Q: What is the starting design, and how does it sit on its target?

A: It is a nanobody against undecaprenyl-diphosphatase from Hydrotalea. The structures and outcomes here all come from computer prediction, and none has been measured in an experiment.

Q: The target sequence, possibly a single domain, is: MKKLFFLFLLLGTLHSSYAQNVDIDLLTRLNPNQPNSIVWRGATSSAYPLSVGVPAGIWFYATLKNNQSLRQQAYAVGGSVIISAALAEAVKLSVNRPRPYTTYPQLVHPYDASEAGYSMPSGHVSLAFANATALALTFKKWYVTVPAFAWATAVGYSRLYLGEHYPSDVLTAAIIGAGSAYAGRWLTQKYFQRKKEHKNKGGL

The starting nanobody, numbered sequentially rather than by an antibody scheme, is: QVQLQESGGGLVQPGGSLRLSCAASGTSKLSDQVGWYRQAPGKERELVASINRLGGTWYAESVEGRFTISRDNVKNTLYLQMNSLKPEDTAMYYCRDFKTGSWGQGTQVTVSS

Structure prediction before any mutation:
């Protein structure tokens, strides 16, 4: 307790400098000189199309099957993605963190140095984790949850491999995305619960 | 291509202050994102502070609270106010335009007790 307490205090007083050093050290171990793998480029490029495609696909299927409960779940998934995008952009504009290839031009080798926006948080990762978390909350099946988070994790790793983001950008984005999924689901449930209660009370 | 010229470096005692300037010459205009880098002997060049056209700033943790970046879009000039200088701030300081990738020639800052 006493020795561990003093070690914790020492680490706390130095954590800011060590946090940035750890971020860049980890990134440079994962980012090759020419990051052109088709697998990781594919993972990263899938994030935005699937953010629209997943809720749209659920909505379309629910409509064909006349399944109102599943259609409401599609709104929850879509809402989660929208909330995640809005929060990620708000944080980017508030923090103004430069990309790692801007801060360390001699150490980081980006696949696409022309990507717009700031580093924290990763937009790709926030959308992927919003999608994956929303799907997990919607279907509650391992054969949905496991592949969804495997995909979201692959998107996260791809941003490090491609030299576009720091590990902390990816971690923060995952938290924002997952939280957005819970927020999107909560808002959707409150809206339709209120609508159902109005219908029942109006009948009395 | 943007031509950048730094000035304002020099020798200062610990705790002192310096103000660096970086002017874009000729008909060149500073782009949206610009910043100050430093390179200490034996180390890689790293970003110290950046500023966008709307005044949004970012600072490295080693200088936050001590350094202030600013820009004058009319004069096309980037500034770095360096207060409470420490010996570890000793480095060659460069300005950079992030869009064009242009560097200035550098200005030496030496903090010596």
């Amino acid at each position: 307790m006493k020795k561990l307490f003093f070690l914790f205090l020492l680490l706390g007083t130095l954590h800011s400098s060590y946090a940035q050093n750890v971020d860049i050290d980890l990134l440079t171990r994962l980012n090759p000189n020419q990051p052109n793998s088709i697998v990781w480029r594919g993972a990263t490029s899938s994030a935005y199309p699937l953010s629209v495609g997943v809720p749209a696909g659920i909505w379309f299927y629910a409509t064909l099957k006349n399944n109102q409960s599943l259609r409401q779940q599609a709104y929850a998934v879509g809402g989660s993605v929208i909330i995640s995008a809005a929060l990620a952009e708000a944080v980017k504009l508030s923090v103004n963190r430069p990309r790692p290839y801007t801060t360390y031009p001699q150490l980081v080798h980006p696949y696409d140095a022309s990507e717009a926006g700031y580093s924290m948080p990763s937009g790709h990762v926030s959308l992927a984790f919003a999608n994956a978390t929303a799907l997990a909350l919607t279907f509650k099946k391992w054969y949905v949850t496991v592949p969804a988070f495997a995909w979201a994790t692959a998107v996260g790793y791809s941003r490090l491999y491609l030299g576009e983001h720091y590990p902390s950008d990816v971690l923060t984005a995952a938290i924002i995305g997952a939280g957005s999924a819970y927020a999107g689901r909560w808002l959707t449930q409150k809206y339709f619960q209120r609508k159902k209660e109005h219908k029942n009370k109006g009948g009395l | 291509q943007v031509q950048l010229q730094e000035s304002g470096g020099g020798l200062v005692q610990p705790g002192g202050s310096l103000r660096l300037s970086c002017a874009a010459s000729g008909t060149s205009k500073l782009s949206d994102q610009v910043g100050w880098y430093r390179q200490a002997p034996g180390k890689e060049r790293e970003l110290v502070a950046s500023i966008n056209r709307l005044g949004g700033t970012w600072y490295a943790e080693s200088v936050e609270g001590r350094f202030t970046i600013s820009r004058d879009n009319v004069k096309n000039t980037l500034y770095l106010q360096m207060n409470s200088l420490k010996p570890e701030d000793t480095a060659m300081y460069y300005c950079r335009d992030f869009k064009t990738g242009s560097w200035g020639q550098g200005t030496q800052v030496t903090v010596s007790s």

Which parts meet?

A: The nanobody's CDR2 residue Trp58 lies against target Asn96, Arg97 and Pro98. Its Gln33 rests on target Tyr118, which also hydrogen-bonds to its Asn52, and its Phe98 leans on target Thr102. Framework residues Tyr37 and Glu44 through Leu47 run along target Thr102 to Leu107.

Q: What happens when nanobody Asn52 changes to Asp and Arg96 to Lys?

A: Predicted binding is greatly reduced. Asn52, in CDR2, had a hydrogen bond to target Tyr118, while Arg96, in CDR3, grazed target Thr102 and Pro105. The variant cannot be placed reliably, so its contacts are unknown, and either change could be responsible.

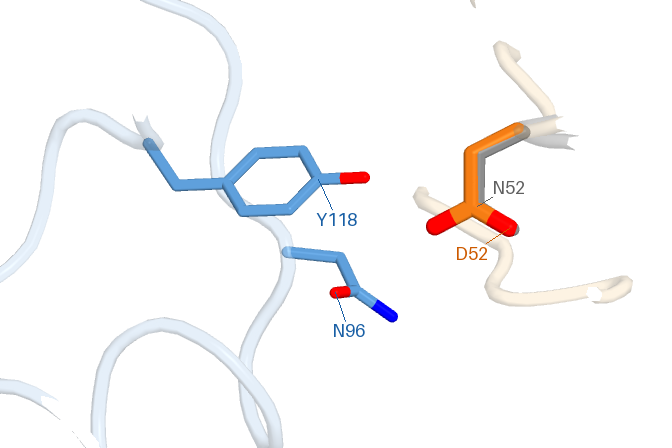
Asn52 to Asp, overlaid on the earlier pose near target Asn96 and Tyr118, with the old side chain gray, the new one orange and target residues blue. Throughout, dashed lines are the polar contacts of just the one model drawn; the text follows the consensus of the predictions, so the two can differ.

Q: And nanobody Thr57 to Val?

A: Predicted binding is essentially unchanged. This CDR2 threonine brushes target Val95 and Asn96, and valine brushes only Asn96. The hydroxyl seems dispensable.

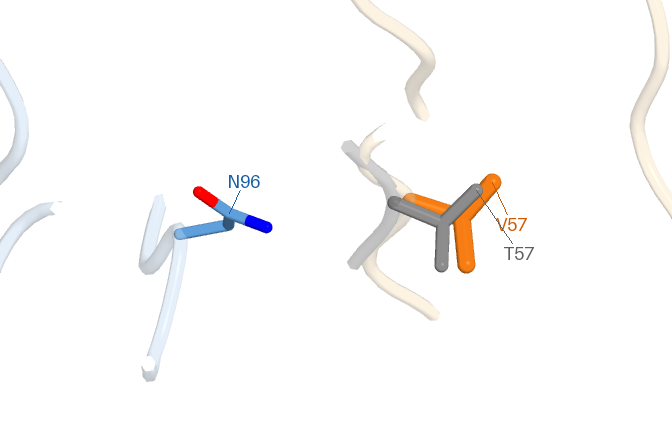
Thr57 to Val beside target Asn96.

Q: What about Gln33 to Tyr with Thr57 to Asn?

A: The modelled interface deteriorates, leaving no dependable pose. A bulky ring might fit poorly where CDR1's Gln33 met target Tyr118, but the change at 57 could also contribute.

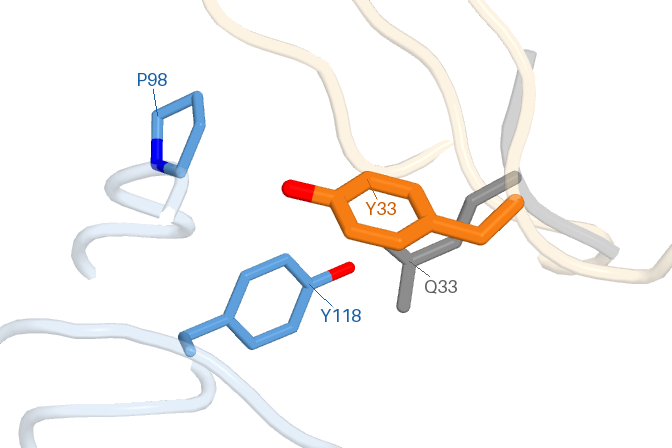
Gln33 to Tyr with target Pro98 and Tyr118.

Q: How do Ser50 to Arg and Gly56 to Val fare together?

A: They reduce predicted binding sharply. These small CDR2 residues lightly touched target Pro98 and Asn96, respectively. Crowding by larger side chains is plausible, though the position of the variant is uncertain and neither change is isolated.

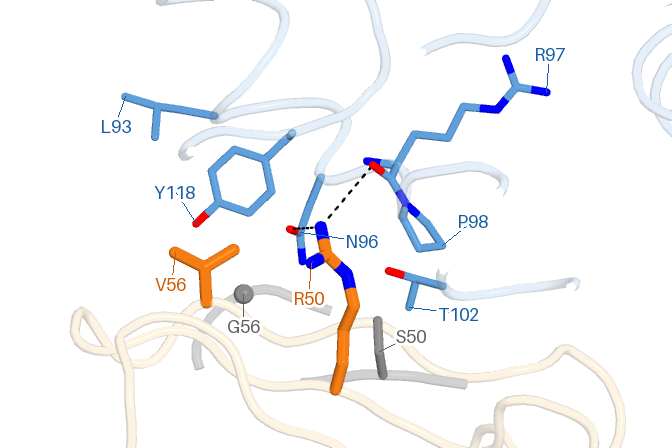
Ser50 to Arg and Gly56 to Val among target Leu93, Asn96, Arg97, Pro98, Thr102 and Tyr118.

Q: What does Trp58 to Val do?

A: The modelled interface deteriorates badly. Tryptophan spread across the target loop from Asn96 to Pro98, and with valine no convincing arrangement emerges. A short, branched side chain probably cannot cover that surface.

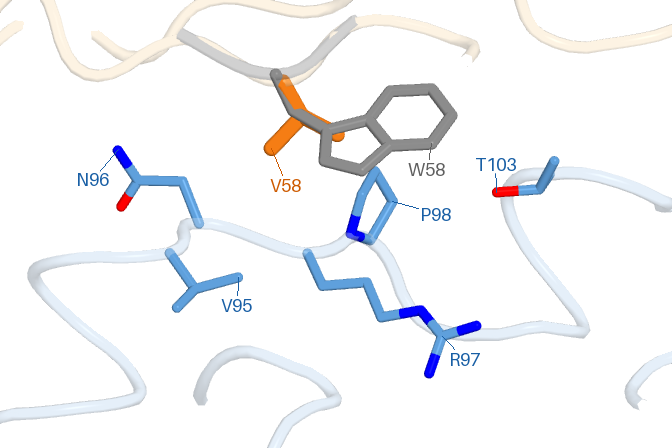
Trp58 to Val, overlaid on the earlier pose by target Val95 to Pro98 and Thr103.

Q: And the nanobody's Arg96 to Leu?

A: Predicted binding falls steeply, and the complex becomes uncertain. Leucine removes the charge and shortens the side chain, but arginine's faint contacts with target Thr102 and Pro105 do not explain so large a loss.

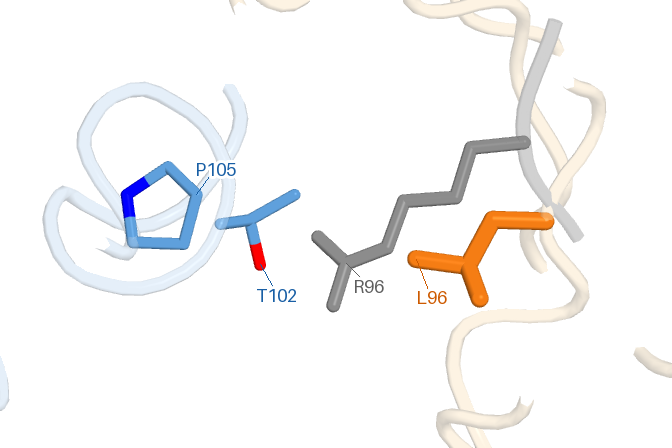
Arg96 to Leu near target Thr102 and Pro105.

Q: What if that Arg96 becomes Tyr?

A: Predicted binding is again much reduced, with no trustworthy placement. A ring with a hydroxyl evidently does not replace arginine's flexible, charged side chain near target Thr102.

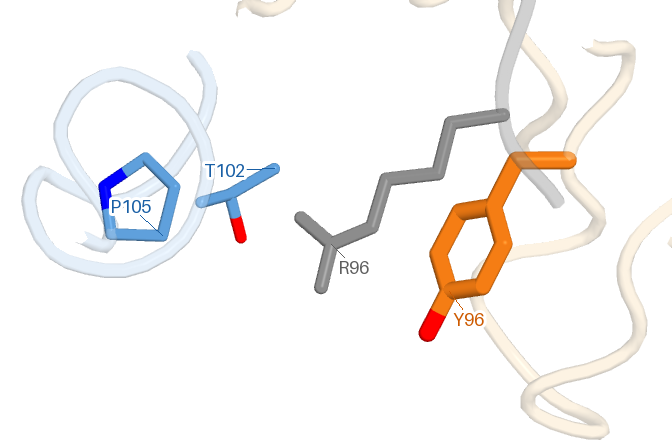
Arg96 to Tyr near target Thr102 and Pro105.

Q: What comes of Leu30 to Phe with Gln33 to Glu?

A: The modelled interface deteriorates severely and has no settled geometry. Within CDR1, Leu30 had no consistent target contact, whereas Gln33 lay against target Tyr118. That makes 33 the likelier cause, but this pair cannot establish it.

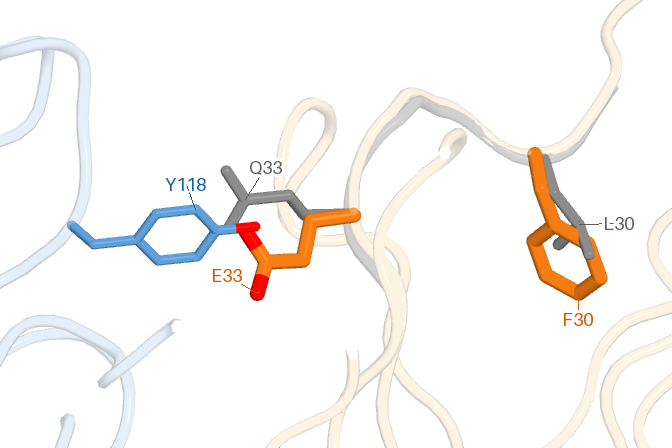
Gln33 to Glu and Leu30 to Phe, overlaid on the earlier pose with target Tyr118.

Q: How about nanobody Arg96 to Phe?

A: There is a large reduction in predicted binding, and no reliable view of the new contacts. The ring fails to stand in for arginine with or without a hydroxyl.

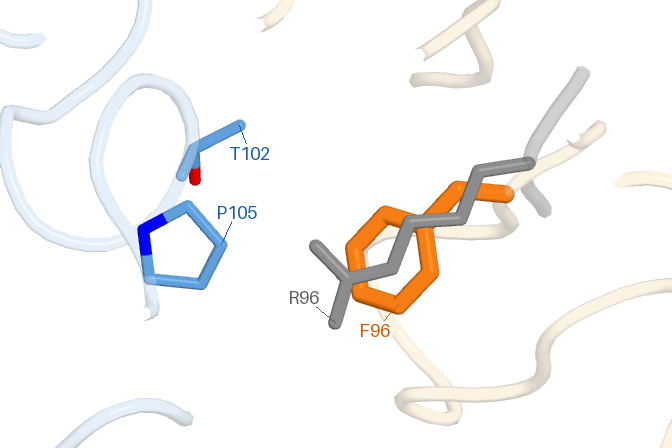
Arg96 to Phe near target Thr102 and Pro105.

Q: And Trp58 to Leu?

A: Predicted binding is heavily reduced, and the docking is unresolved. Leucine is hydrophobic and longer than valine, yet it lacks the broad, flat face that tryptophan laid on the target's Pro98 loop.

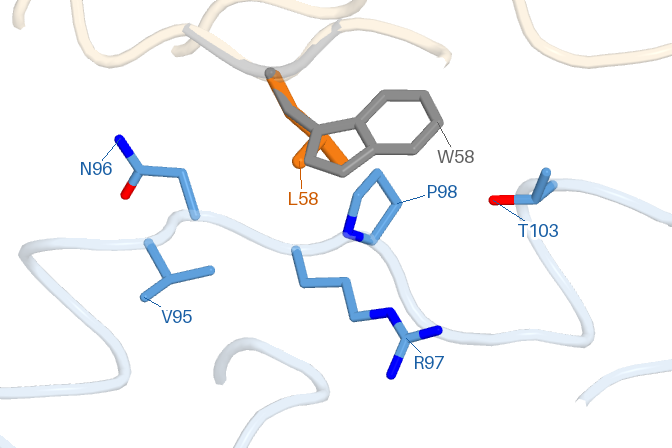
Trp58 to Leu, overlaid on the earlier pose by target Val95 to Pro98 and Thr103.

Q: What follows from Thr57 to Asn with Trp58 to His?

A: The modelled interface deteriorates, and the nanobody's position is unclear. Histidine keeps an aromatic ring but a smaller, more polar one, which may cover target Asn96 to Pro98 less well. Its effect cannot be separated from that of Asn57.

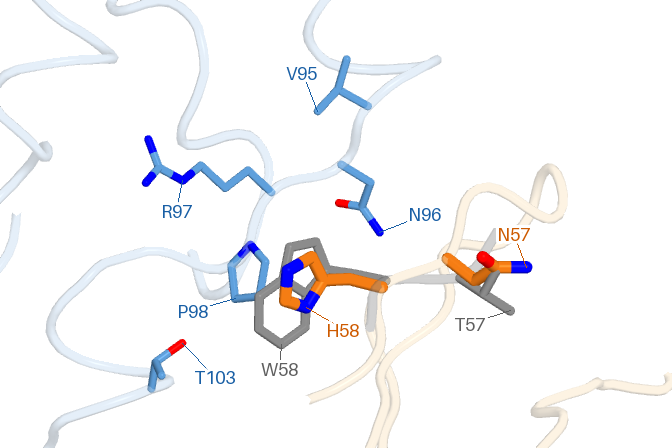
Trp58 to His and Thr57 to Asn by target Val95 to Pro98 and Thr103.

Q: What does Gln33 to Glu do alone?

A: It greatly reduces predicted binding, so the earlier loss did not require Phe30. No firm pose remains. Glutamate is about glutamine's size, which suggests that the negative charge, or the lost amide donor, is unwelcome near target Tyr118.

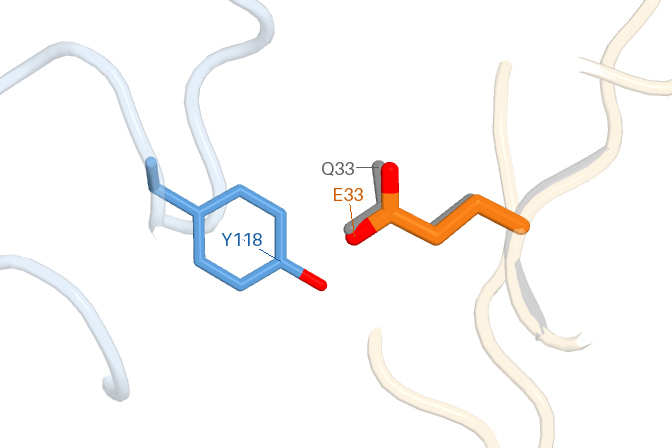
Gln33 to Glu, overlaid on the earlier pose with target Tyr118.

Q: And Thr57 to Ser?

A: Predicted binding stays about level. Like valine, serine keeps a glancing contact with target Asn96 and loses the one with Val95. Neither threonine's methyl nor its hydroxyl appears essential.

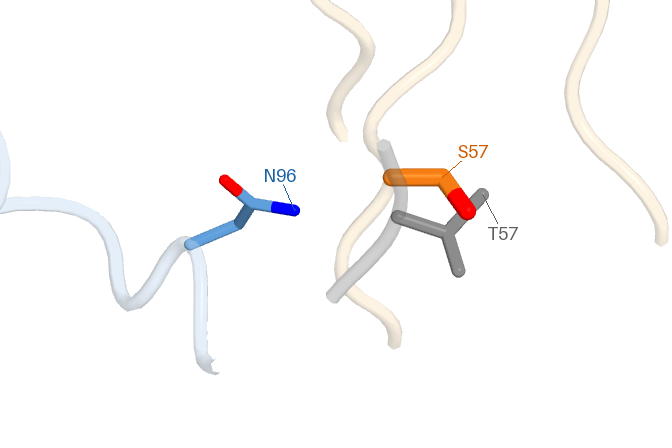
Thr57 to Ser beside target Asn96.

Q: How does Trp58 to Glu fare?

A: The modelled interface deteriorates drastically, with no credible placement. Although the target loop includes Arg97, an opposite charge apparently cannot make up for the missing ring.

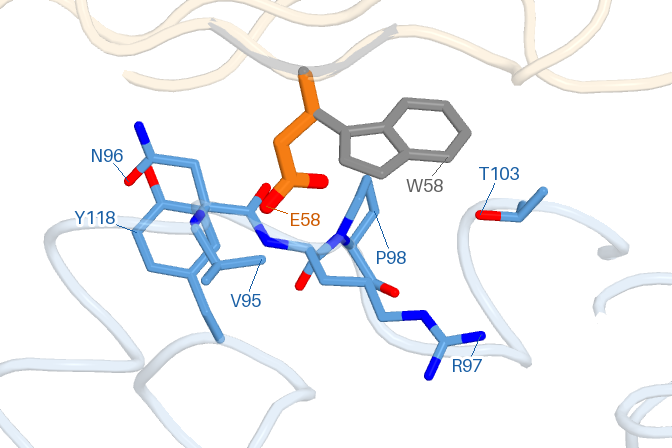
Trp58 to Glu, overlaid on the earlier pose by target Val95 to Pro98, Thr103 and Tyr118.

Q: What about nanobody Arg96 to His?

A: Predicted binding is far weaker, and the pose is again undetermined. Arginine's light contacts offer no explanation. It may support the nanobody's own CDR3 shape, but that is conjecture.

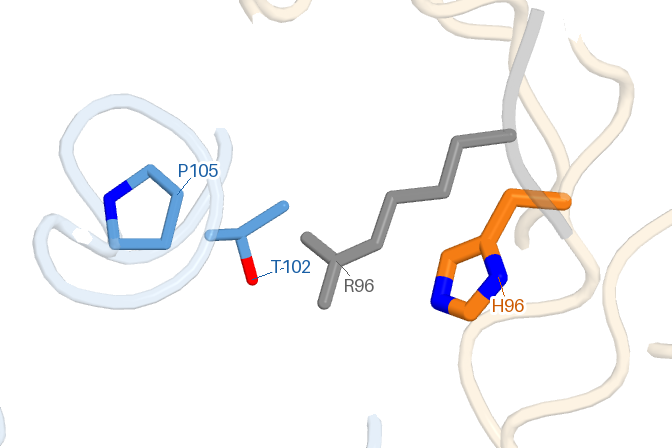
Arg96 to His near target Thr102 and Pro105.

Q: What happens with nanobody Phe98 to Met and Gly101 to Lys?

A: Predicted binding is improved, and this variant replaces the starting design as the baseline. Both changes lie in CDR3. Methionine keeps phenylalanine's contact with target Thr102, while lysine just reaches target Ala113, where glycine had no lasting contact. A more flexible fit or the added reach could help, and neither can be credited alone.

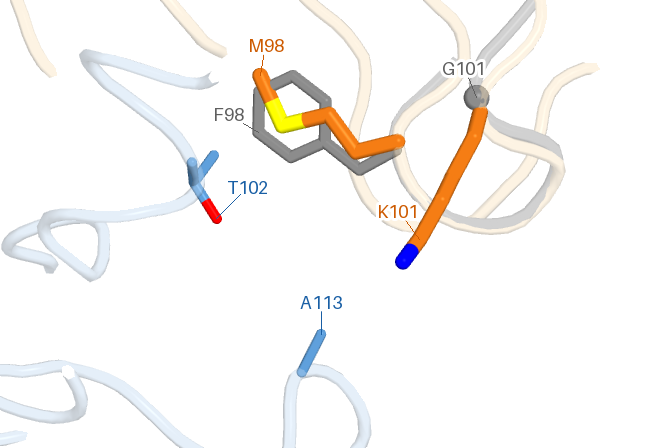
Phe98 to Met and Gly101 to Lys with target Thr102 and Ala113.

Q: And from that baseline, Met98 to Leu?

A: The modelled interface improves, so leucine is carried forward with Lys101. Both side chains rest against target Thr102, so the contacts alone do not explain the gain. Leucine's more compact, less flexible shape may suit the spot.

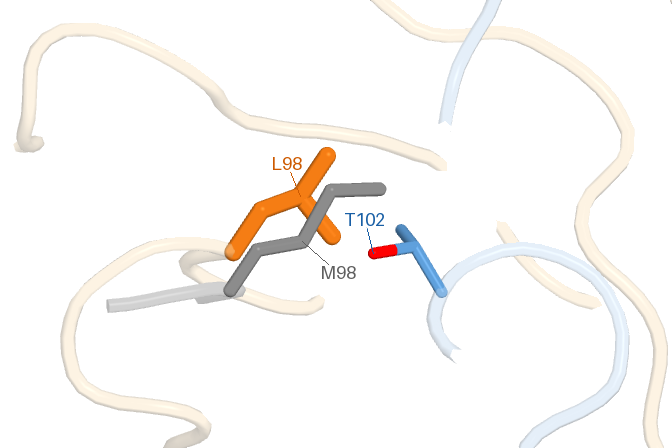
Met98 to Leu against target Thr102.

Q: What does nanobody Ser50 to Thr do?

A: Predicted binding is improved, and Thr50 joins the baseline. Its light contact moves from target Pro98 to Asn96, and the whole pose shifts. Nanobody Asp32 now lies against target Tyr118 and hydrogen-bonds to it, though it also nears the like-charged target Glu115. Three framework contacts disappear: Tyr37 with target Pro105, Glu44 with target Leu107, and the Arg45 backbone bond to target Gln106. The benefit probably comes from this repositioning more than from the added methyl's own contact.

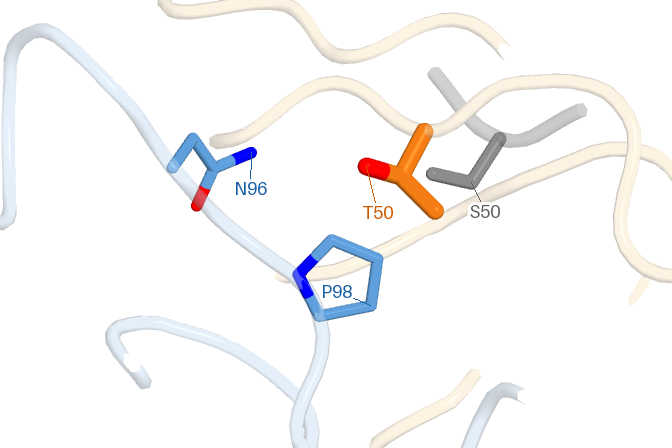
Ser50 to Thr with target Asn96 and Pro98.

Q: Which design is best overall?

A: The one carrying Thr50, Leu98 and Lys101. Its predicted binding is greatly improved over the start, although the modelled interface is only moderately certain.

Its sequence is: QVQLQESGGGLVQPGGSLRLSCAASGTSKLSDQVGWYRQAPGKERELVATINRLGGTWYAESVEGRFTISRDNVKNTLYLQMNSLKPEDTAMYYCRDLKTKSWGQGTQVTVSS

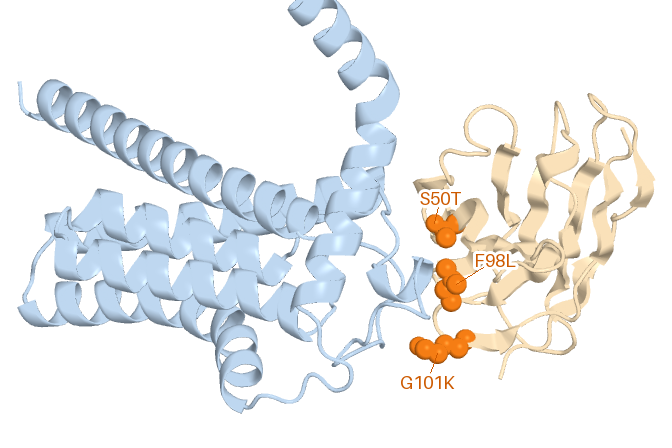
The final complex, with the target pale blue, the nanobody pale orange and side chains that differ from the start as orange spheres.

Q: What does this target want from a binder?

A: The predictions favor covering the target's Asn96 to Pro98 loop, with further holds on its Tyr118 and Thr102. In the final model, nanobody Trp58 and Leu47 lie on target Pro98, and Gln33 and the Gly56 backbone hydrogen-bond to target Asn96. Nanobody Asp32 and Asn52 meet target Tyr118, while Asn52 and Leu54 engage target Leu93. Nanobody Leu98 fits against target Thr102 and Ala116. From the framework, Tyr37, Glu44 and Glu61 hydrogen-bond to the target's Thr102 backbone, Gln106 and Ser17, respectively.

On the nanobody, they favor tryptophan's large ring at 58, a neutral amide at 33, arginine at 96, leucine over methionine at 98 and threonine over serine at 50. Position 57 tolerates valine or serine, and the separate value of Lys101 is unknown. They disfavor smaller side chains at 58, glutamate at 33, and leucine or rings at 96, however slight that arginine's contacts look. Asp52, Lys96, Tyr33, Asn57, Arg50 and Val56 appear only in paired changes that reduce predicted binding, so each is suspect without being individually ruled out.